# Substitutions in an antibody Fv against a DUF721 protein

The target was the DUF721 domain-containing protein from Chlamydiota.

Target sequence: MGKPYSRTPRYYDGTGVTTHRINDLLPDVLSKIGEVYQQRSDLILTMWPSIIGPKLAAMTQAVSFSEGVLVVKVKNSTLYSLLSQNDKPRILSQLRQKFPHVEIKTISFRIG

Starting Fv, numbered sequentially along each chain: VH: QVQLVQSGAELKKPGSSVKVSCKASGYNFLSNVINWVKQAPGQGLEWIGRILPDLGLIHYNQDFKDKATLTVDKSTNTAYMELSSLRSEDTAVYYCARGKYYVAADWGQGTLVTVSS VL: DIQMTQSPSTLSASVGDRVTITCKASENVGDILSWYQQKPGKAPKLLIYGASKLHTGVPSRFSGSGSGTDFTLTISSLQPDDFATYYCGQNNNFPLTFGQGTKVEVK

Every structure and every effect on binding described here was computed, not measured.

## 1. Heavy Val33Tyr + light Ile32Glu

In the starting design, heavy Val33 grazed target Leu82 and Asn86, while light Ile32 lay against target Pro89, Arg90 and Ser93. Substituting tyrosine and glutamate was predicted to weaken binding greatly. The variant could not be placed reliably on the target. The ring may have been too bulky, or the carboxylate costly to bury beside a proline.

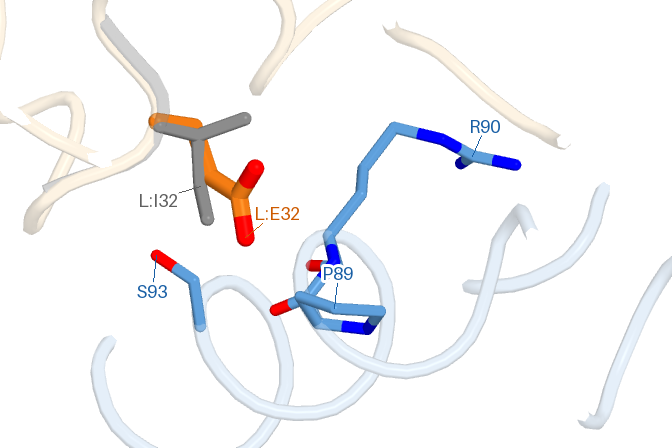
Light Ile32Glu overlaid on the starting pose near target Pro89, Arg90 and Ser93, with the old side chain gray, the new one orange and target residues blue. The close-ups each come from a single predicted structure, whose polar contacts are dashed; the description keeps to bonds found in a majority of the models.

## 2. Heavy Val33Lys + light Asn92Tyr

Heavy Val33 became lysine, and tyrosine replaced light Asn92, which had a hydrogen bond to target Ser93 and a backbone hydrogen bond with target Gln94. This variant was predicted to bind far more weakly than the start, and its orientation was uncertain. A charge beside hydrophobic target Leu82 was a plausible liability, though the tyrosine could also have contributed.

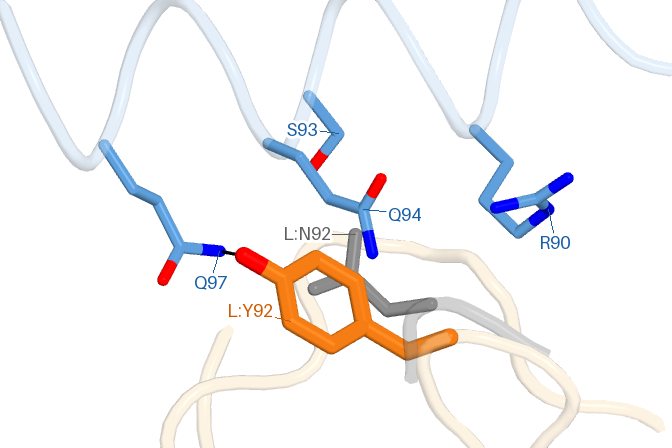
Light Asn92Tyr with target Arg90, Ser93, Gln94 and Gln97.

## 3. Heavy Arg50Lys + heavy Tyr102His

Heavy Arg50 formed a salt bridge with target Asp87, close to the like charge of target Arg90. Heavy Tyr102, in CDR-H3, hydrogen-bonded through its backbone to target Asn86 and rested on target Pro89. Together, the substitutions were predicted to weaken binding sharply, leaving no trustworthy complex. Lysine kept the charge but may have lacked arginine's reach and hydrogen-bonding geometry.

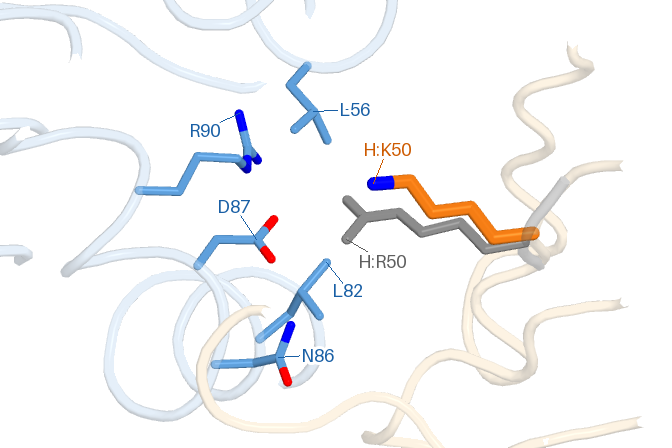
Heavy Arg50Lys overlaid on the starting pose near target Asn86, Asp87 and Arg90.

## 4. Heavy Leu55Arg + heavy Tyr101Trp

Heavy Leu55 sat against target Asn76, and heavy Tyr101 made a backbone hydrogen bond with target Asn86. With arginine and tryptophan in their places, the Fv was predicted to bind much more weakly. No dependable binding mode emerged. Arginine may have resisted burial, or the larger indole may have displaced the CDR-H3 backbone.

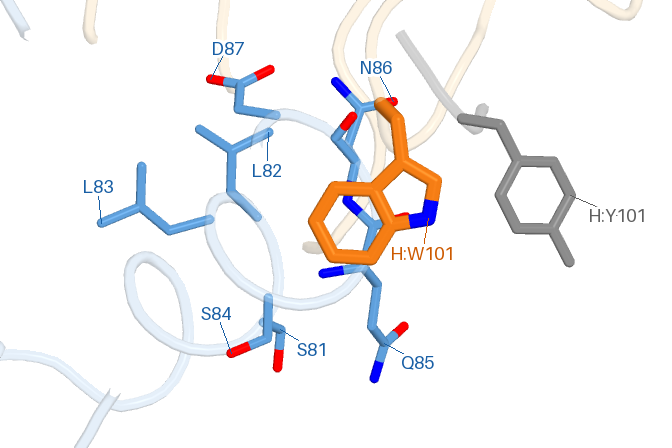
Heavy Tyr101Trp superimposed on the starting pose beside target Ser81 through Asp87.

## 5. Heavy Arg50Ile + heavy Tyr101Ile

Isoleucine replaced both heavy Arg50, the partner of target Asp87, and heavy Tyr101, beside target Asn86. Binding was predicted to weaken severely, and the new contacts could not be assigned. Isoleucine could not form the salt bridge, which offered the simplest explanation, although a beta-branched residue might also have strained CDR-H3.

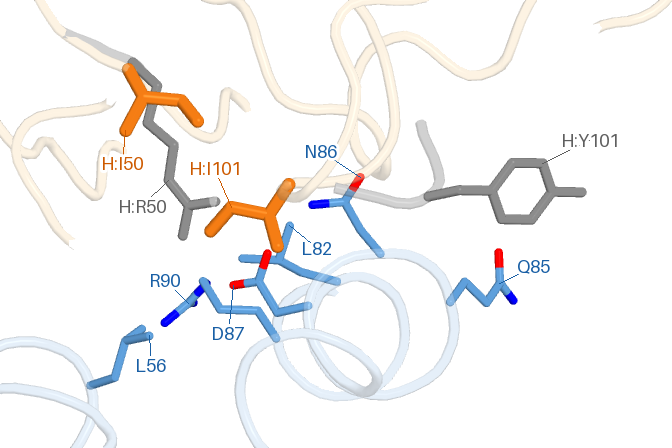
Heavy Arg50Ile + heavy Tyr101Ile overlaid on the starting pose near target Gln85, Asn86, Asp87 and Arg90.

## 6. Heavy Tyr102Lys + light Phe94Leu

This pair exchanged the aromatics at heavy Tyr102, against target Pro89, and light Phe94, against target Arg90. The variant was predicted to bind far more weakly, with no well-defined placement. An aromatic face can attract arginine through a cation–pi interaction, which leucine could not offer. The added lysine may also have been repelled by target Arg90.

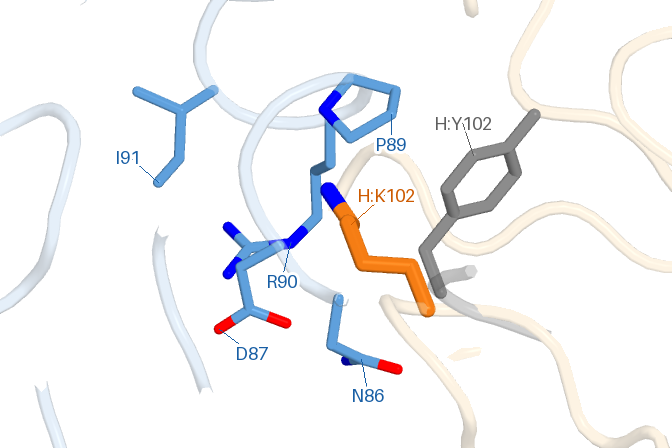
Heavy Tyr102Lys superimposed on the starting pose near target Asn86, Pro89 and Arg90.

## 7. Heavy Tyr102Gln + light Phe94Glu

The same neighbors of target Pro89 and Arg90 became glutamine and glutamate. These substitutions were predicted to weaken binding greatly, and the modelled complex was unreliable. Glutamate could in principle have paired with target Arg90, but opposite charge may have been a poor exchange for the ring's broad surface. Its effect was not separated from the glutamine's.

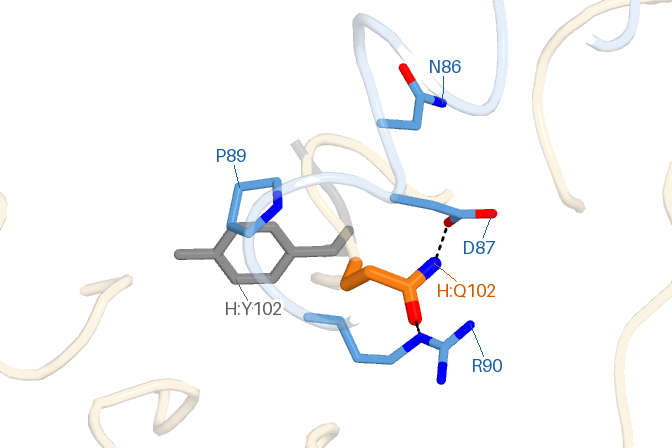
Heavy Tyr102Gln with target Asn86, Asp87, Pro89 and Arg90.

## 8. Heavy Arg50Asn + light Gly30His

Asparagine replaced the salt-bridging heavy Arg50, and histidine replaced light Gly30, which only brushed target Ser93 and Gln97. The Fv was predicted to bind much more weakly and found no convincing orientation. Short, neutral asparagine probably left target Asp87 without a partner, while histidine may have crowded CDR-L1.

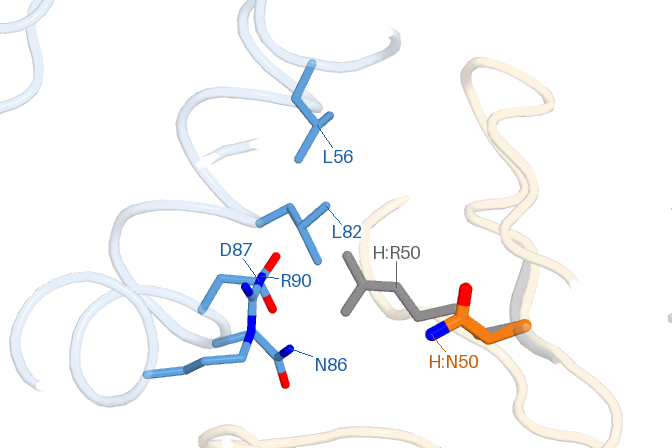
Heavy Arg50Asn overlaid on the starting pose near target Asn86, Asp87 and Arg90.

## 9. Heavy Leu57Pro + heavy Tyr102Trp

Heavy Leu57 nestled against target Lys55, Leu56 and Met59, and heavy Tyr102 met target Asn86 and Pro89. Introducing proline and tryptophan was predicted to weaken binding, though less drastically than the preceding pairs. The geometry was again uncertain. Proline might have disturbed the backbone hydrogen bond between neighboring heavy Ile58 and target Lys55, and tryptophan might have fitted poorly.

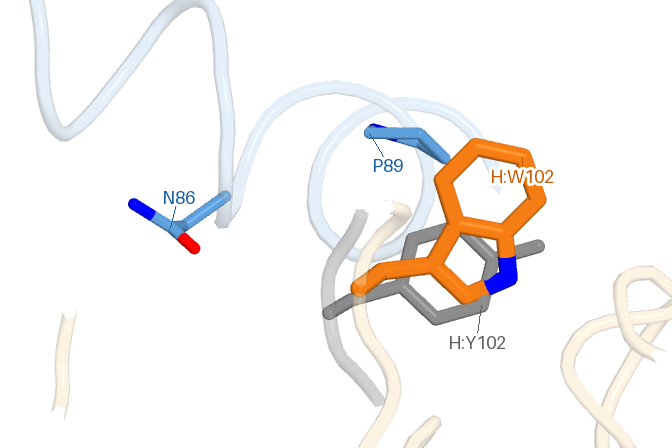
Heavy Tyr102Trp with target Asn86 and Pro89.

## 10. Light Asn28Ala + light Asn92Tyr

Light Asn28 leaned on target Gln97, and light Asn92 hydrogen-bonded with target Ser93 and Gln94. The variant was predicted to bind more weakly than the start.

Alanine scarcely reached target Gln97. Tyrosine covered all three target residues, keeping the backbone bond with Gln94 but exchanging the hydrogen bond to Ser93 for one to Gln97. Heavy Lys100 and Tyr102 each lost a backbone hydrogen bond to target Asn86, suggesting that changes at the edge had shifted the center of the interface.

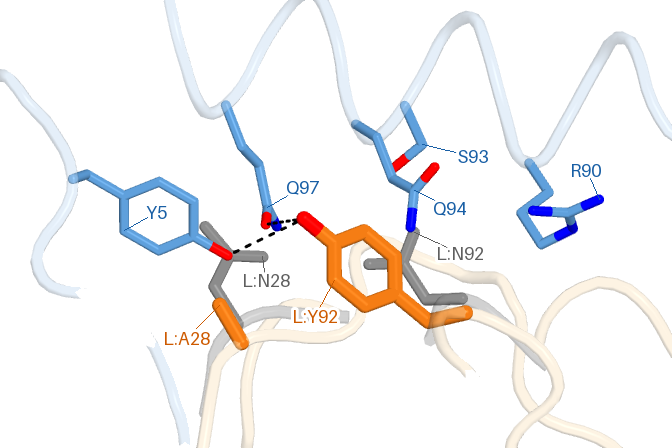
Light Asn28Ala + light Asn92Tyr with target Ser93, Gln94 and Gln97.

## 11. Heavy His59Leu

Heavy His59, which lay against target Leu56, became leucine. This substitution alone was predicted to weaken binding, so the start remained the current lead. Leucine made no persistent target contact, heavy Leu57 lost touch with target Leu56, and heavy Lys100 lost its backbone hydrogen bond to target Asn86. The flat imidazole apparently supported a fit that greater hydrophobicity could not replace.

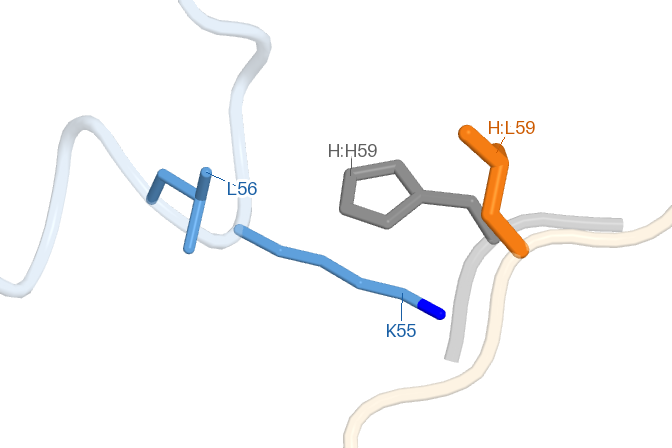
Heavy His59Leu with target Lys55 and Leu56.

## 12. Heavy Ser31Thr + light Asn91Gly

Both original residues made only glancing contact, heavy Ser31 with target Thr78 and light Asn91 with target Arg90. The pair of substitutions was predicted to strengthen binding, and this variant became the current lead.

Threonine skimmed target Thr78 and Ser81, glycine stayed marginally in touch with target Arg90, and heavy Leu55 gained contact with target Thr78. The extra methyl may have improved local packing, or removing the amide may have let the Fv settle closer. Neither was tested alone.

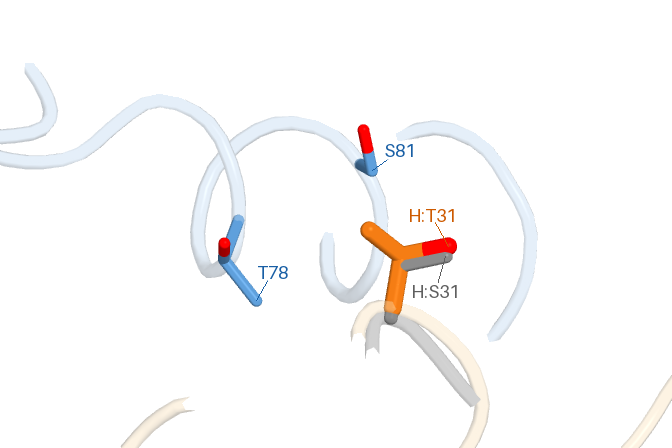
Heavy Ser31Thr with target Thr78 and Ser81.

## 13. Heavy Tyr102Gly

In the current lead, heavy Tyr102 still rested on target Pro89 and held target Asn86 through its backbone. With glycine there, the Fv was predicted to bind more tightly, and the substitution was carried forward.

The contact with target Pro89 disappeared, but the hydrogen bonds to target Asn86 survived. Glycine may have let the loop make them with less strain or crowding. Losing the tyrosine ring was therefore unlikely, by itself, to explain the earlier results at this position.

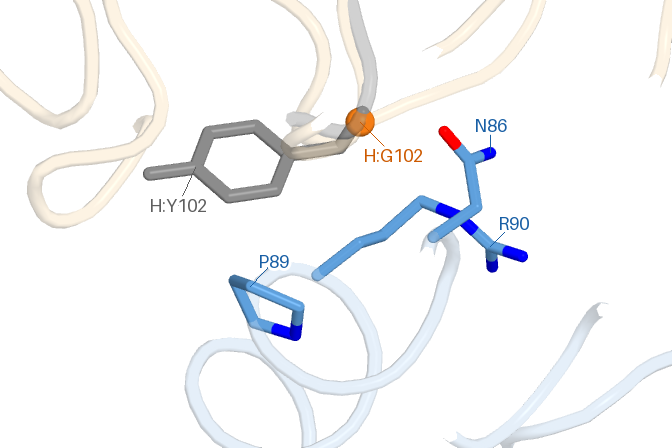
Heavy Tyr102Gly with target Asn86, Pro89 and Arg90.

## 14. Heavy Leu55Trp + light Gly30Pro

Heavy Leu55 now contacted target Asn76 and Thr78, while light Gly30 grazed target Ser93 and Gln97. Tryptophan and proline were predicted to weaken binding greatly relative to the current lead, and were not kept.

The indole lay against target Met59, Asn76 and Leu79 but left Thr78. Proline kept glycine's faint contacts, yet light Asn28 no longer leaned on target Gln97. The bulky ring may have shifted CDR-H2, or proline may have reshaped CDR-L1, but these modest contact changes did not fully explain so large an effect.

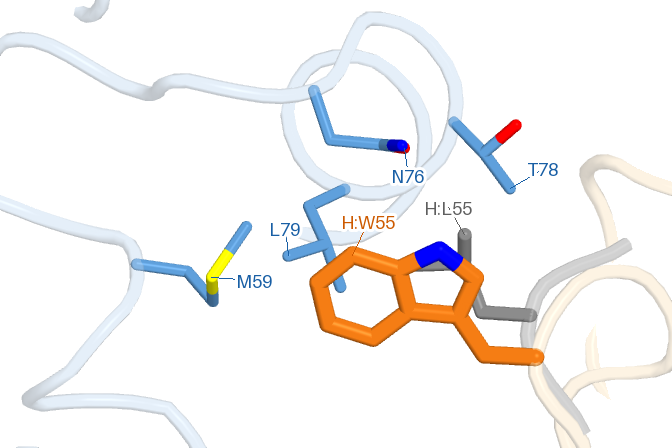
Heavy Leu55Trp with target Met59, Asn76, Thr78 and Leu79.

## 15. Heavy Arg50Gly + light Ile32Tyr

Heavy Arg50 still paired with target Asp87, and light Ile32 sat against target Pro89 and Arg90. The variant was predicted to bind far more weakly than the current lead, and no credible complex emerged. Every variant replacing this arginine had fared similarly, implicating the salt bridge, although each carried a second substitution. Here tyrosine may also have crowded the target helix.

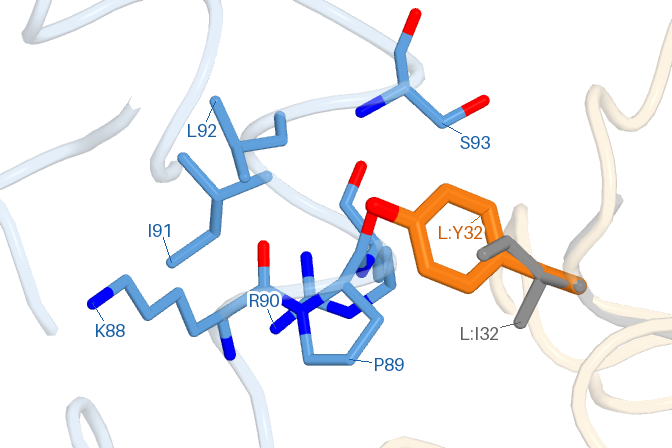
Light Ile32Tyr overlaid on the current lead's pose near target Pro89, Arg90 and Ser93.

## 16. Heavy Ala104Leu + light Ile32Val

Leucine replaced heavy Ala104, which had no lasting target contact, and valine replaced light Ile32, beside target Pro89 and Arg90. The combination was predicted to strengthen binding, and both substitutions joined the current lead.

Leucine likewise stayed clear of the target, and valine kept target Pro89 while releasing Arg90. Elsewhere, heavy His59 gained contact with target Lys55, and heavy Tyr101 formed a backbone-to-backbone hydrogen bond with target Gln85. The benefit was probably indirect: leucine may have braced CDR-H3, or the smaller valine allowed a closer approach.

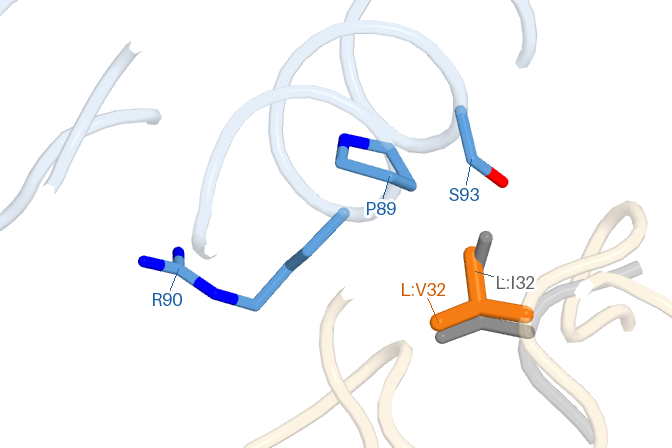
Light Ile32Val with target Pro89, Arg90 and Ser93.

## The final design

Variant 16 was the best overall and was predicted to bind far more tightly than the start. It carried heavy Ser31Thr + Tyr102Gly + Ala104Leu and light Ile32Val + Asn91Gly.

Final sequence: VH: QVQLVQSGAELKKPGSSVKVSCKASGYNFLTNVINWVKQAPGQGLEWIGRILPDLGLIHYNQDFKDKATLTVDKSTNTAYMELSSLRSEDTAVYYCARGKYGVLADWGQGTLVTVSS VL: DIQMTQSPSTLSASVGDRVTITCKASENVGDVLSWYQQKPGKAPKLLIYGASKLHTGVPSRFSGSGSGTDFTLTISSLQPDDFATYYCGQGNNFPLTFGQGTKVEVK

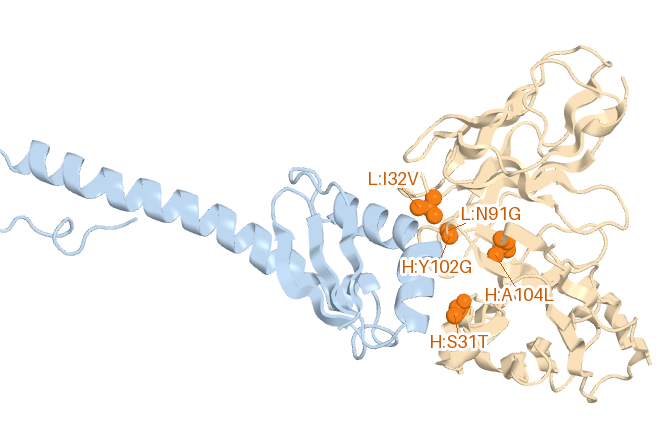
The whole final complex, with the target pale blue, the Fv pale orange and side chains differing from the start as orange spheres.

## What this target wanted from a binder

At the center, the predictions favored arginine at heavy 50 opposite target Asp87, and a backbone at heavy 100 to 102 able to hydrogen-bond with target Gln85 and Asn86. Glycine served better than tyrosine at heavy 102.

On one flank, they favored medium-sized hydrophobic residues: heavy Val33, Leu52 and Leu55 across target Asn76, Thr78 and Leu82, and heavy Leu57 against target Lys55 and Leu56. Heavy Asp54 hydrogen-bonded to target Thr78, heavy Ile58 kept its backbone bond with target Lys55, and histidine was preferred to leucine at heavy 59. On the other flank, the favored design had an aromatic at light 94 against target Arg90, a compact aliphatic at light 32 against target Pro89, and asparagines at light 28 and 92 along target Ser93, Gln94 and Gln97.

The predictions disfavored variants that replaced heavy Arg50 or light Phe94, put charges or large rings at heavy 33, heavy 55 or light 32, put tyrosine at light 92, or introduced loop prolines, though all of that evidence came from paired substitutions. They favored keeping the polar anchors while trimming or gently enlarging the side chains around them.